# Nanobody mutations at the interface with UPF0235 protein GCM10011342_28160

The target was UPF0235 protein GCM10011342_28160 from Aquisalinus.

Target sequence: MPIETIIAVRVQPNASRDAVEGFGPDAAGAPVLRLRITAVPDKGKANKAVVKLLAAATGLPKSAISIIAGDKSRSKTVRFEASPDTVRTALENASKEQGS

Starting nanobody sequence: QVQLVETGGGLVQAGGSLRLSCAASGRTLSIFLMAWFRQAPGTEREFVALISDEGNTAYADSVKGRFVISRDNDKNMAYLQMNSLKSEDTAIYYCGAVENPARGFGSVRELIEYWGQGTQVTVSS

Predicted structure:
Amino acid sequence: MPIETIIAVRVQPNASRDAVEGFGPDAAGAPVLRLRITAVPDKGKANKAVVKLLAAATGLPKSAISIIAGDKSRSKTVRFEASPDTVRTALENASKEQGS
Amino acid sequence: QVQLVETGGGLVQAGGSLRLSCAASGRTLSIFLMAWFRQAPGTEREFVALISDEGNTAYADSVKGRFVISRDNDKNMAYLQMNSLKSEDTAIYYCGAVENPARGFGSVRELIEYWGQGTQVTVSS
Repeated sequence: MPIETIIAVRVQPNASRDAVEGFGPDAAGAPVLRLRITAVPDKGKANKAVVKLLAAATGLPKSAISIIAGDKSRSKTVRFEASPDTVRTALENASKEQGS
Repeated sequence: QVQLVETGGGLVQAGGSLRLSCAASGRTLSIFLMAWFRQAPGTEREFVALISDEGNTAYADSVKGRFVISRDNDKNMAYLQMNSLKSEDTAIYYCGAVENPARGFGSVRELIEYWGQGTQVTVSS
């Protein structure tokens, strides 16, 4: 059965490296995945970099990943064509290898 | 809260078209992500389509190219245009809404806060 998963993402552009830093709370306490991207804060370039980074981190094709809110914002809502457990596990593993 | 009412269901021949409507009351839909789900007997509700408050859409693979989700915030409505209908599209169709989906992590189905009562779509061969 197809399962669509949504997560909140916070993006830091102009970083020294691309990285999945891991989940942490936002101001309201909700879980947010923090990303670093080397791309400049141009909305089109930043959004492409986010999808590319998340595809590499999850092993999902880019077509299974899209930004559905926050196109011009550092706070984005991202859709994955995969189960929540698959997405969570992949992103947590990636953050252990990339973040610190 | 929000109350959602689906209309437009019915009996249609395979290959035909049908347009479902979802009317909201209580609050404006402009800040909500809207989604359509469907349920055939003996199955769980399955994702069909979503449209974010910013107008971004996503579709289940089984309906891509045939179904179009849209919204009209002025009328507090969401719509599902269903074209090239097949017998496997037969189901009860549910409209769902969630405010600020970025506050959660989960499947779209699990994040939905408000559901309609459903409308039956039956596709005959």

All structures and binding effects described here were predicted computationally, and none was measured.

## CDR2 and CDR3 contacts

Round 1 introduced E54S into CDR2 of the binder. Glu54 had rested against target Ala69 and hydrogen-bonded to the Gly70 backbone, close to the like-charged Asp71. Predicted affinity decreased relative to the starting sequence, which remained the working design. The variant could not be placed reliably on the target. Serine removed the charge conflict but may have been too short to preserve the glutamate's contacts.

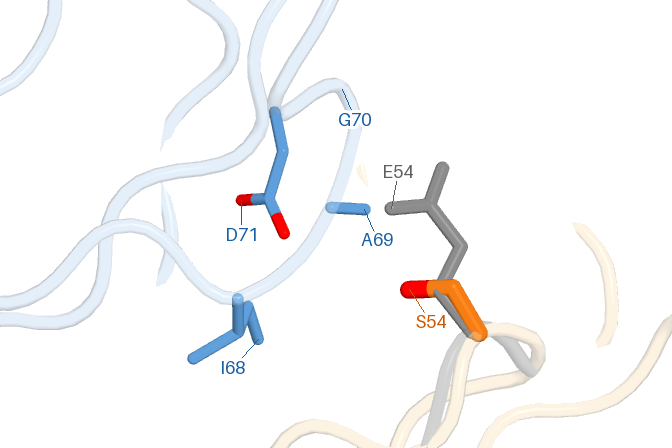
E54S overlaid on the earlier pose, with the old side chain in gray, the new one in orange and target Ile68, Ala69, Gly70 and Asp71 in blue. These views use one predicted model apiece and draw its polar contacts as dashes; the discussion ignores those that don't recur across predictions.

Round 2 tested A58S/G104D/G106M. Ala58 in CDR2 had contacted target Arg79. In CDR3, Gly104 had grazed target Ile6, Ile7 and Ala8, and Gly106 had formed a main-chain hydrogen bond with Ile6. The computed outcome was negative for binding, and the mutations were dropped. No dependable binding mode emerged. Replacing the glycines may have distorted the loop, although the three effects could not be separated.

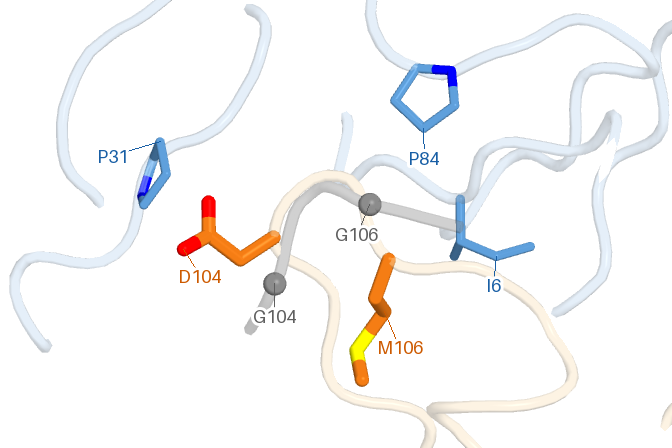
G106M and G104D with target Ile6, Pro31 and Pro84.

Round 3 made F105E in CDR3, where Phe105 had nestled among target Thr5, Ile7, Phe23, Pro84, Val87 and Arg88. Modelled affinity was lower than that of the working design, so phenylalanine stayed. The variant's placement was uncertain, but this largely nonpolar pocket probably could not compensate for stripping water from a carboxylate.

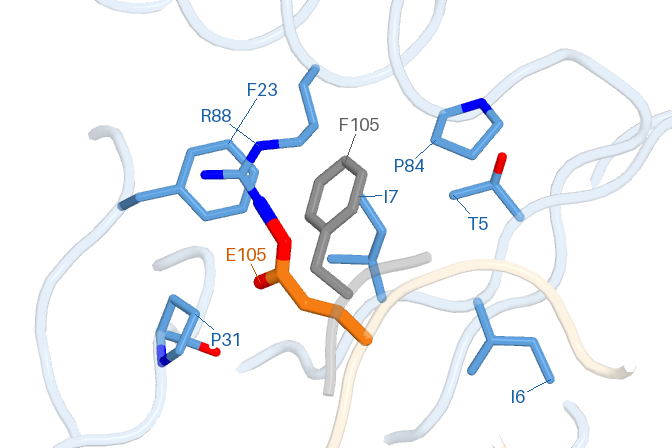
F105E with target Ile7, Phe23, Pro84 and Arg88.

Round 4 combined R103W/V108N/E110M in CDR3. Binder Arg103 had lightly touched target Ala28, Ala30 and Pro31, and binder Glu110 had brushed target Pro84. Binder Val108 had lain against target Glu4 and Ile6, pairing its backbone with that of Glu4. The prediction was likely worse binding, and the set was discarded. No reliable complex was obtained. Placing a polar asparagine beside target Ile6 was one possible cause.

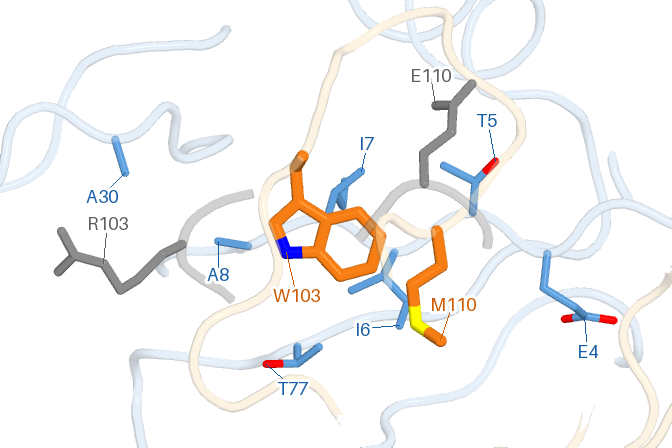
R103W and E110M overlaid on the earlier pose, with target Glu4 to Ala8, Ala30 and Thr77.

Round 5 introduced D53S in CDR2, where Asp53 had made only marginal contact with target Ala69. The model estimated that binding was about unchanged, and the working design was kept. Ser53 had no persistent target contact, and binder Ser107 lost its contact with target Pro84. Position 53 appeared to contribute little.

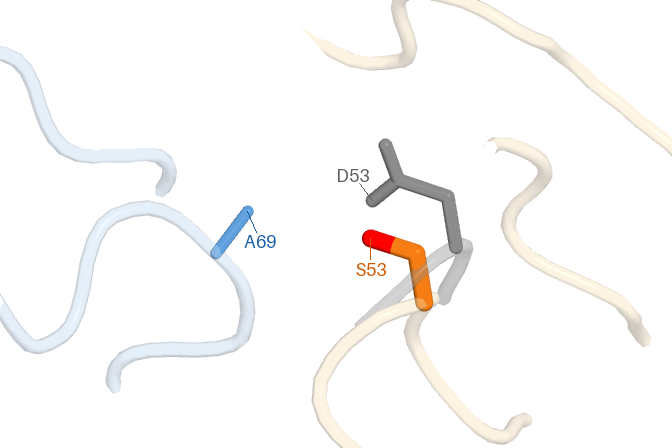
D53S with target Ala69.

Round 6 tested P101F/F105H/G106L in CDR3. Pro101 had leaned on target Ile6, binder Phe105 had filled the nonpolar pocket, and binder Gly106 had bonded to the target Ile6 backbone. The variant was predicted to bind worse than the working design and was set aside. Its contacts could not be assigned with confidence. A more polar ring in the pocket or extra bulk in the loop could each have contributed.

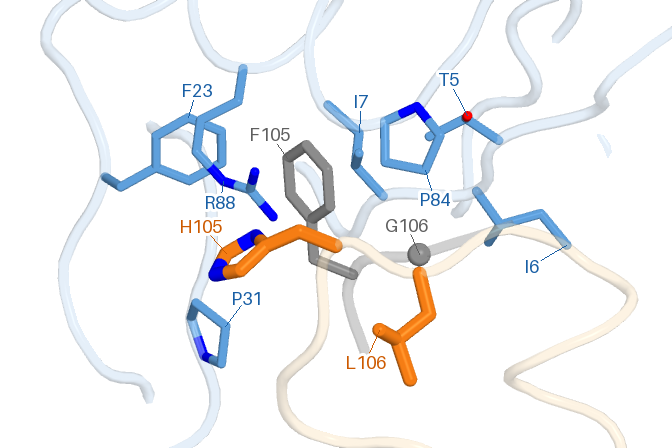
F105H and G106L overlaid on the earlier pose, with target Ile6, Ile7, Phe23 and Pro84.

Round 7 made G106R alone, replacing the CDR3 glycine that paired with the target Ile6 backbone. Predicted affinity decreased relative to the working design, and glycine was retained. No trustworthy pose was found. Arginine can form the same main-chain bonds, so the result suggested a need for glycine's small size or conformational freedom.

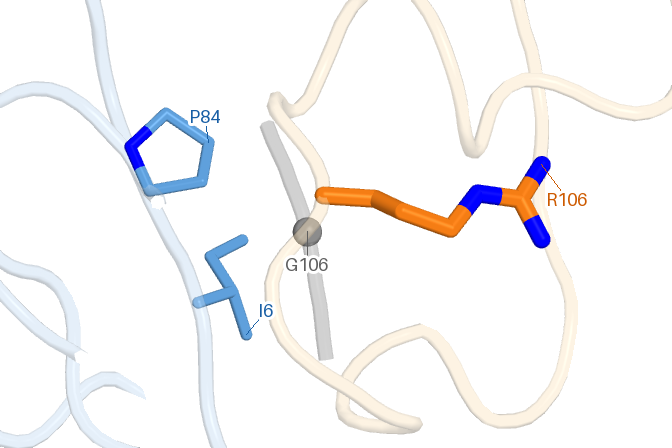
G106R with target Ile6 and Pro84.

Round 8 introduced S52W in CDR2. Ser52 had sat against target Ile68 and hydrogen-bonded to its backbone. The computed effect on binding was negative, and the mutation was not kept. The binding mode was unresolved, but an indole was probably too bulky for a site so near the target strand.

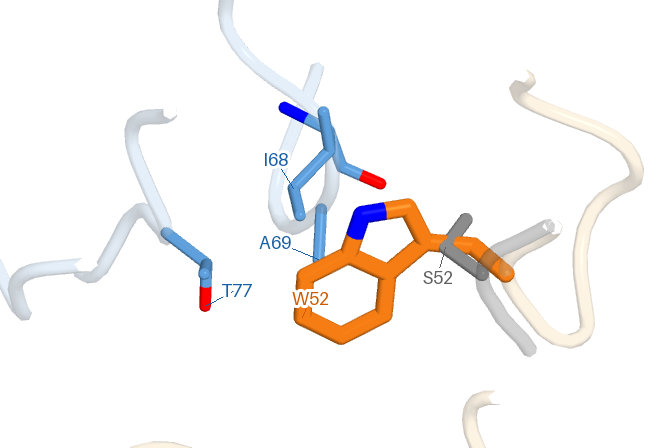
S52W overlaid on the earlier pose, with target Ile68, Ala69 and Thr77.

Round 9 combined N56K/F105G/V108T. Asn56 in CDR2 had contacted target Ile68 and bonded to its backbone. In CDR3, Phe105 had occupied the pocket and Val108 had adjoined target Glu4 and Ile6. Modelled affinity was lower, leaving the working design unchanged. The variant had no well-defined placement. Emptying the pocket was a plausible cause, though the other mutations may have shared responsibility.

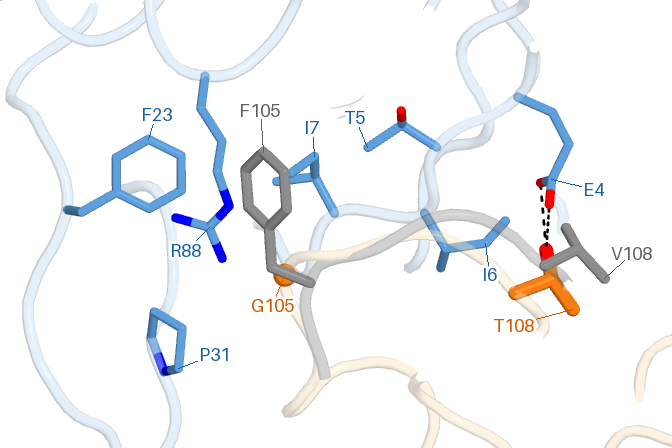
F105G and V108T with target Glu4, Ile6, Ile7 and Phe23.

## CDR3 along the target strands

Round 10 made A102P in CDR3, where Ala102 had only skimmed target Ala8 and Thr77. The prediction was likely much better binding, and the variant became the working design. Pro102 settled against target Ile6 and Thr77. Binder Asn56 gained a hydrogen bond to target Asp71, as did binder Asn100 to target Thr77, while the salt bridge from binder Lys64 to target Glu81 was lost. Proline probably added nonpolar contact while restricting the loop to a suitable shape.

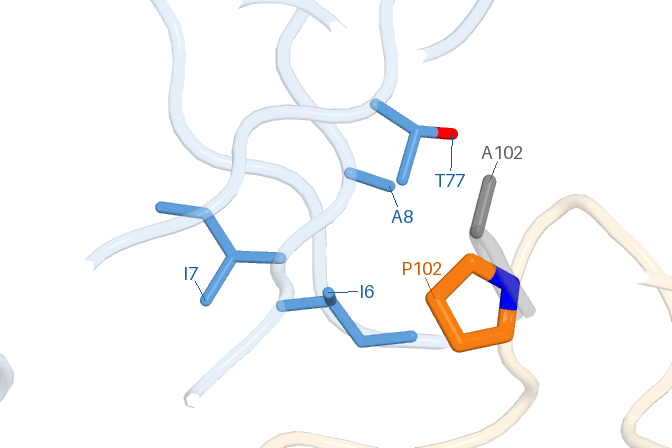
A102P with target Ile6, Ile7, Ala8 and Thr77.

Round 11 introduced G106D on this background, at the CDR3 glycine still bonded to the target Ile6 backbone. The model estimated that binding was greatly diminished, and the mutation was rejected. No pose could be trusted. Because arginine had also been unfavorable, the presence of a side chain seemed a likelier explanation than the sign of its charge.

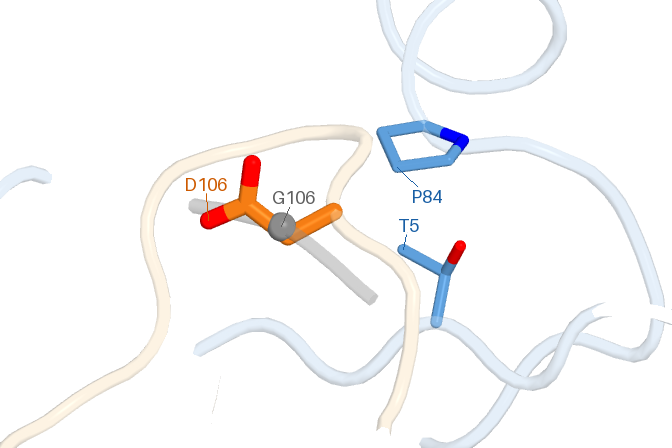
G106D overlaid on the earlier pose, with target Thr5 and Pro84.

Round 12 tested F105W, enlarging the CDR3 ring held by target Thr5, Ile7, Phe23, Pro84, Val87 and Arg88. Relative to the working design, the variant was expected to bind worse and was not adopted. Trp105 reached target Pro31 and kept most of the pocket contacts, but lost Thr5 and Pro84. The larger ring apparently sat differently and fitted less well.

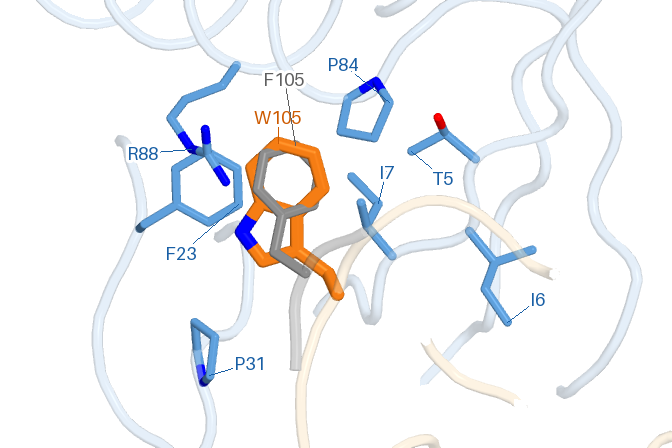
F105W with target Thr5, Ile7, Phe23, Pro31, Pro84 and Arg88.

Round 13 made L111I in CDR3, where Leu111 had pressed against target Ile6. Predicted affinity decreased sharply relative to the working design, so leucine remained. With no reliable complex, contacts could not explain the size of the effect. Isoleucine is similarly hydrophobic but branches nearer the backbone, which may have disturbed the loop.

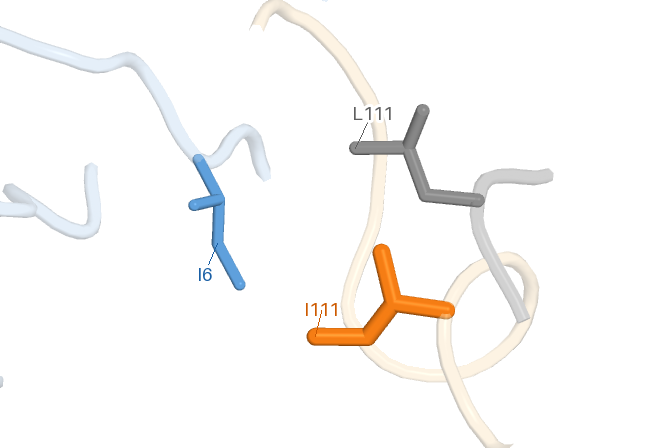
L111I with target Ile6.

## Binder loops around target Ile6, Ile68 and Thr77

Round 14 introduced N100L in CDR3, replacing the asparagine that hydrogen-bonded to target Thr77. The computed outcome was positive for binding, and N100L joined A102P in the working design. Leu100 made only glancing contact with target Ile6, Ala69 and Thr77. Binder Ala60 now met target Pro2 and binder Pro102 met target Ala8, while binder Asn56 lost its bond to target Asp71. Leucine's own contacts did not explain the gain, which may have reflected a small shift of the interface.

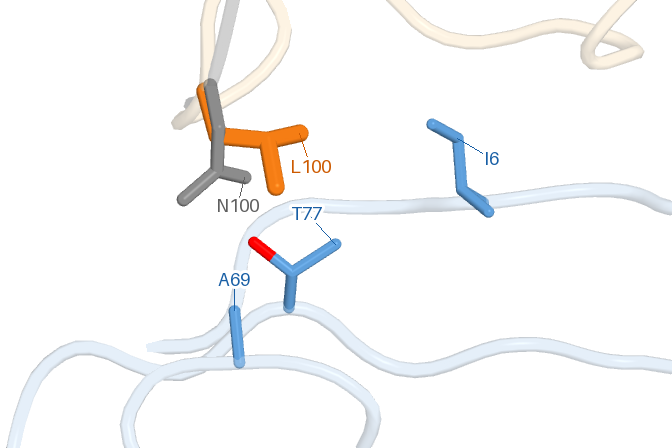
N100L with target Ile6, Ala69 and Thr77.

Round 15 tested the reversion P102A in CDR3. Pro102 had by then been lying against target Ile6, Ile7, Ala8 and Thr77. Modelled affinity was lower than that of the working design, and proline was retained. Ala102 only brushed target Ile6 and Ala30, supporting the inference that the proline ring supplied useful packing and shape.

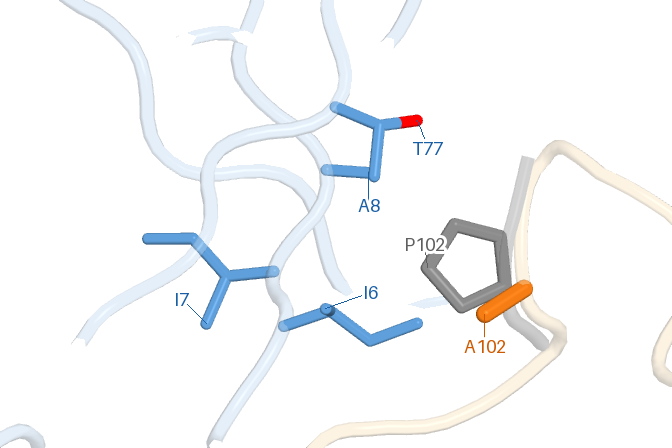
P102A with target Ile6, Ile7, Ala8 and Thr77.

Round 16 combined L33G/S52G/F105Y. Leu33 in CDR1 had grazed target Ile6 and Ile68, and Ser52 in CDR2 had contacted target Ile68 and bonded to its backbone. Phe105 in CDR3 had sat among target Ile7, Phe23, Pro84, Val87 and Arg88. The prediction was likely better binding, and all three mutations were carried forward.

Binder Gly33 had no lasting target contact, and Gly52 only skimmed target Ile68. Binder Tyr105 kept the pocket contacts except Val87 and hydrogen-bonded to the backbones of target Pro84 and Arg88. Binder Asn56 moved its backbone-directed bond from target Ile68 to Ile67 and regained its bond to Asp71, while binder Val98 reached target Ile6. Binder Glu54 lost its contact with target Ala69, and binder Gly106 its bond with target Ile6. The hydroxyl may have anchored the ring while the glycines let the loops resettle, but no mutation was isolated.

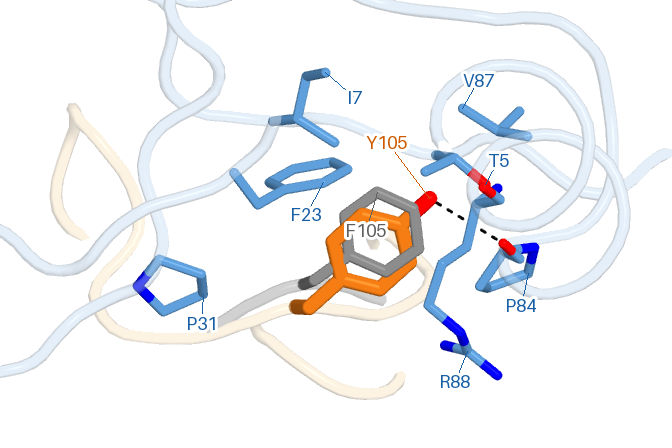
F105Y with target Ile7, Phe23, Pro84, Val87 and Arg88.

## The interface as a whole

The best design overall carried L33G/S52G/N100L/A102P/F105Y. It was predicted to bind far better than the starting nanobody, with a confidently modelled interface.

Final sequence: QVQLVETGGGLVQAGGSLRLSCAASGRTLSIFGMAWFRQAPGTEREFVALIGDEGNTAYADSVKGRFVISRDNDKNMAYLQMNSLKSEDTAIYYCGAVELPPRGYGSVRELIEYWGQGTQVTVSS

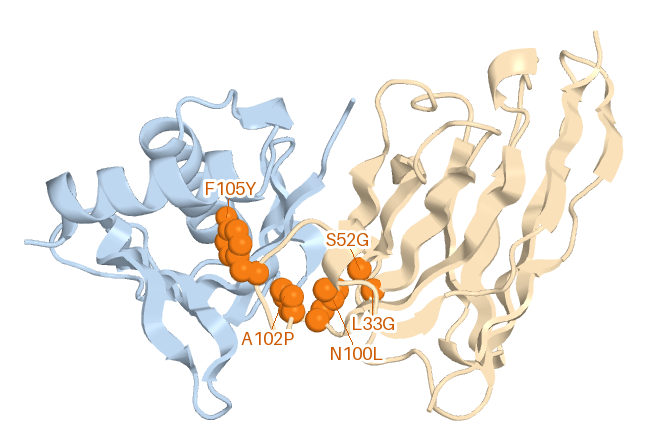
The final complex, with the target in pale blue, the binder in pale orange and side chains that differ from the start as orange spheres.

The predictions favored a binder that covered the target strand around Ile6 with nonpolar CDR3 residues: Val98, Pro101, Pro102, Val108 and Leu111. Proline at 102 had the clearest support, and leucine was preferred to asparagine at 100 and to isoleucine at 111. The pocket between target Ile7, Phe23, Pro84 and Arg88 suited phenylalanine at binder position 105, or tyrosine as tested with glycines at 33 and 52. In CDR2, the favored arrangement was a small residue at 52, with Glu54 and Asn56 hydrogen-bonding to the target segment from Ile67 to Asp71.

The predictions disfavored glutamate or tryptophan at binder position 105, tryptophan at 52 and serine at 54. Every variant that replaced binder Gly106 also fared worse, so they favored keeping glycine there, even though its main-chain hydrogen bond was absent from the final model.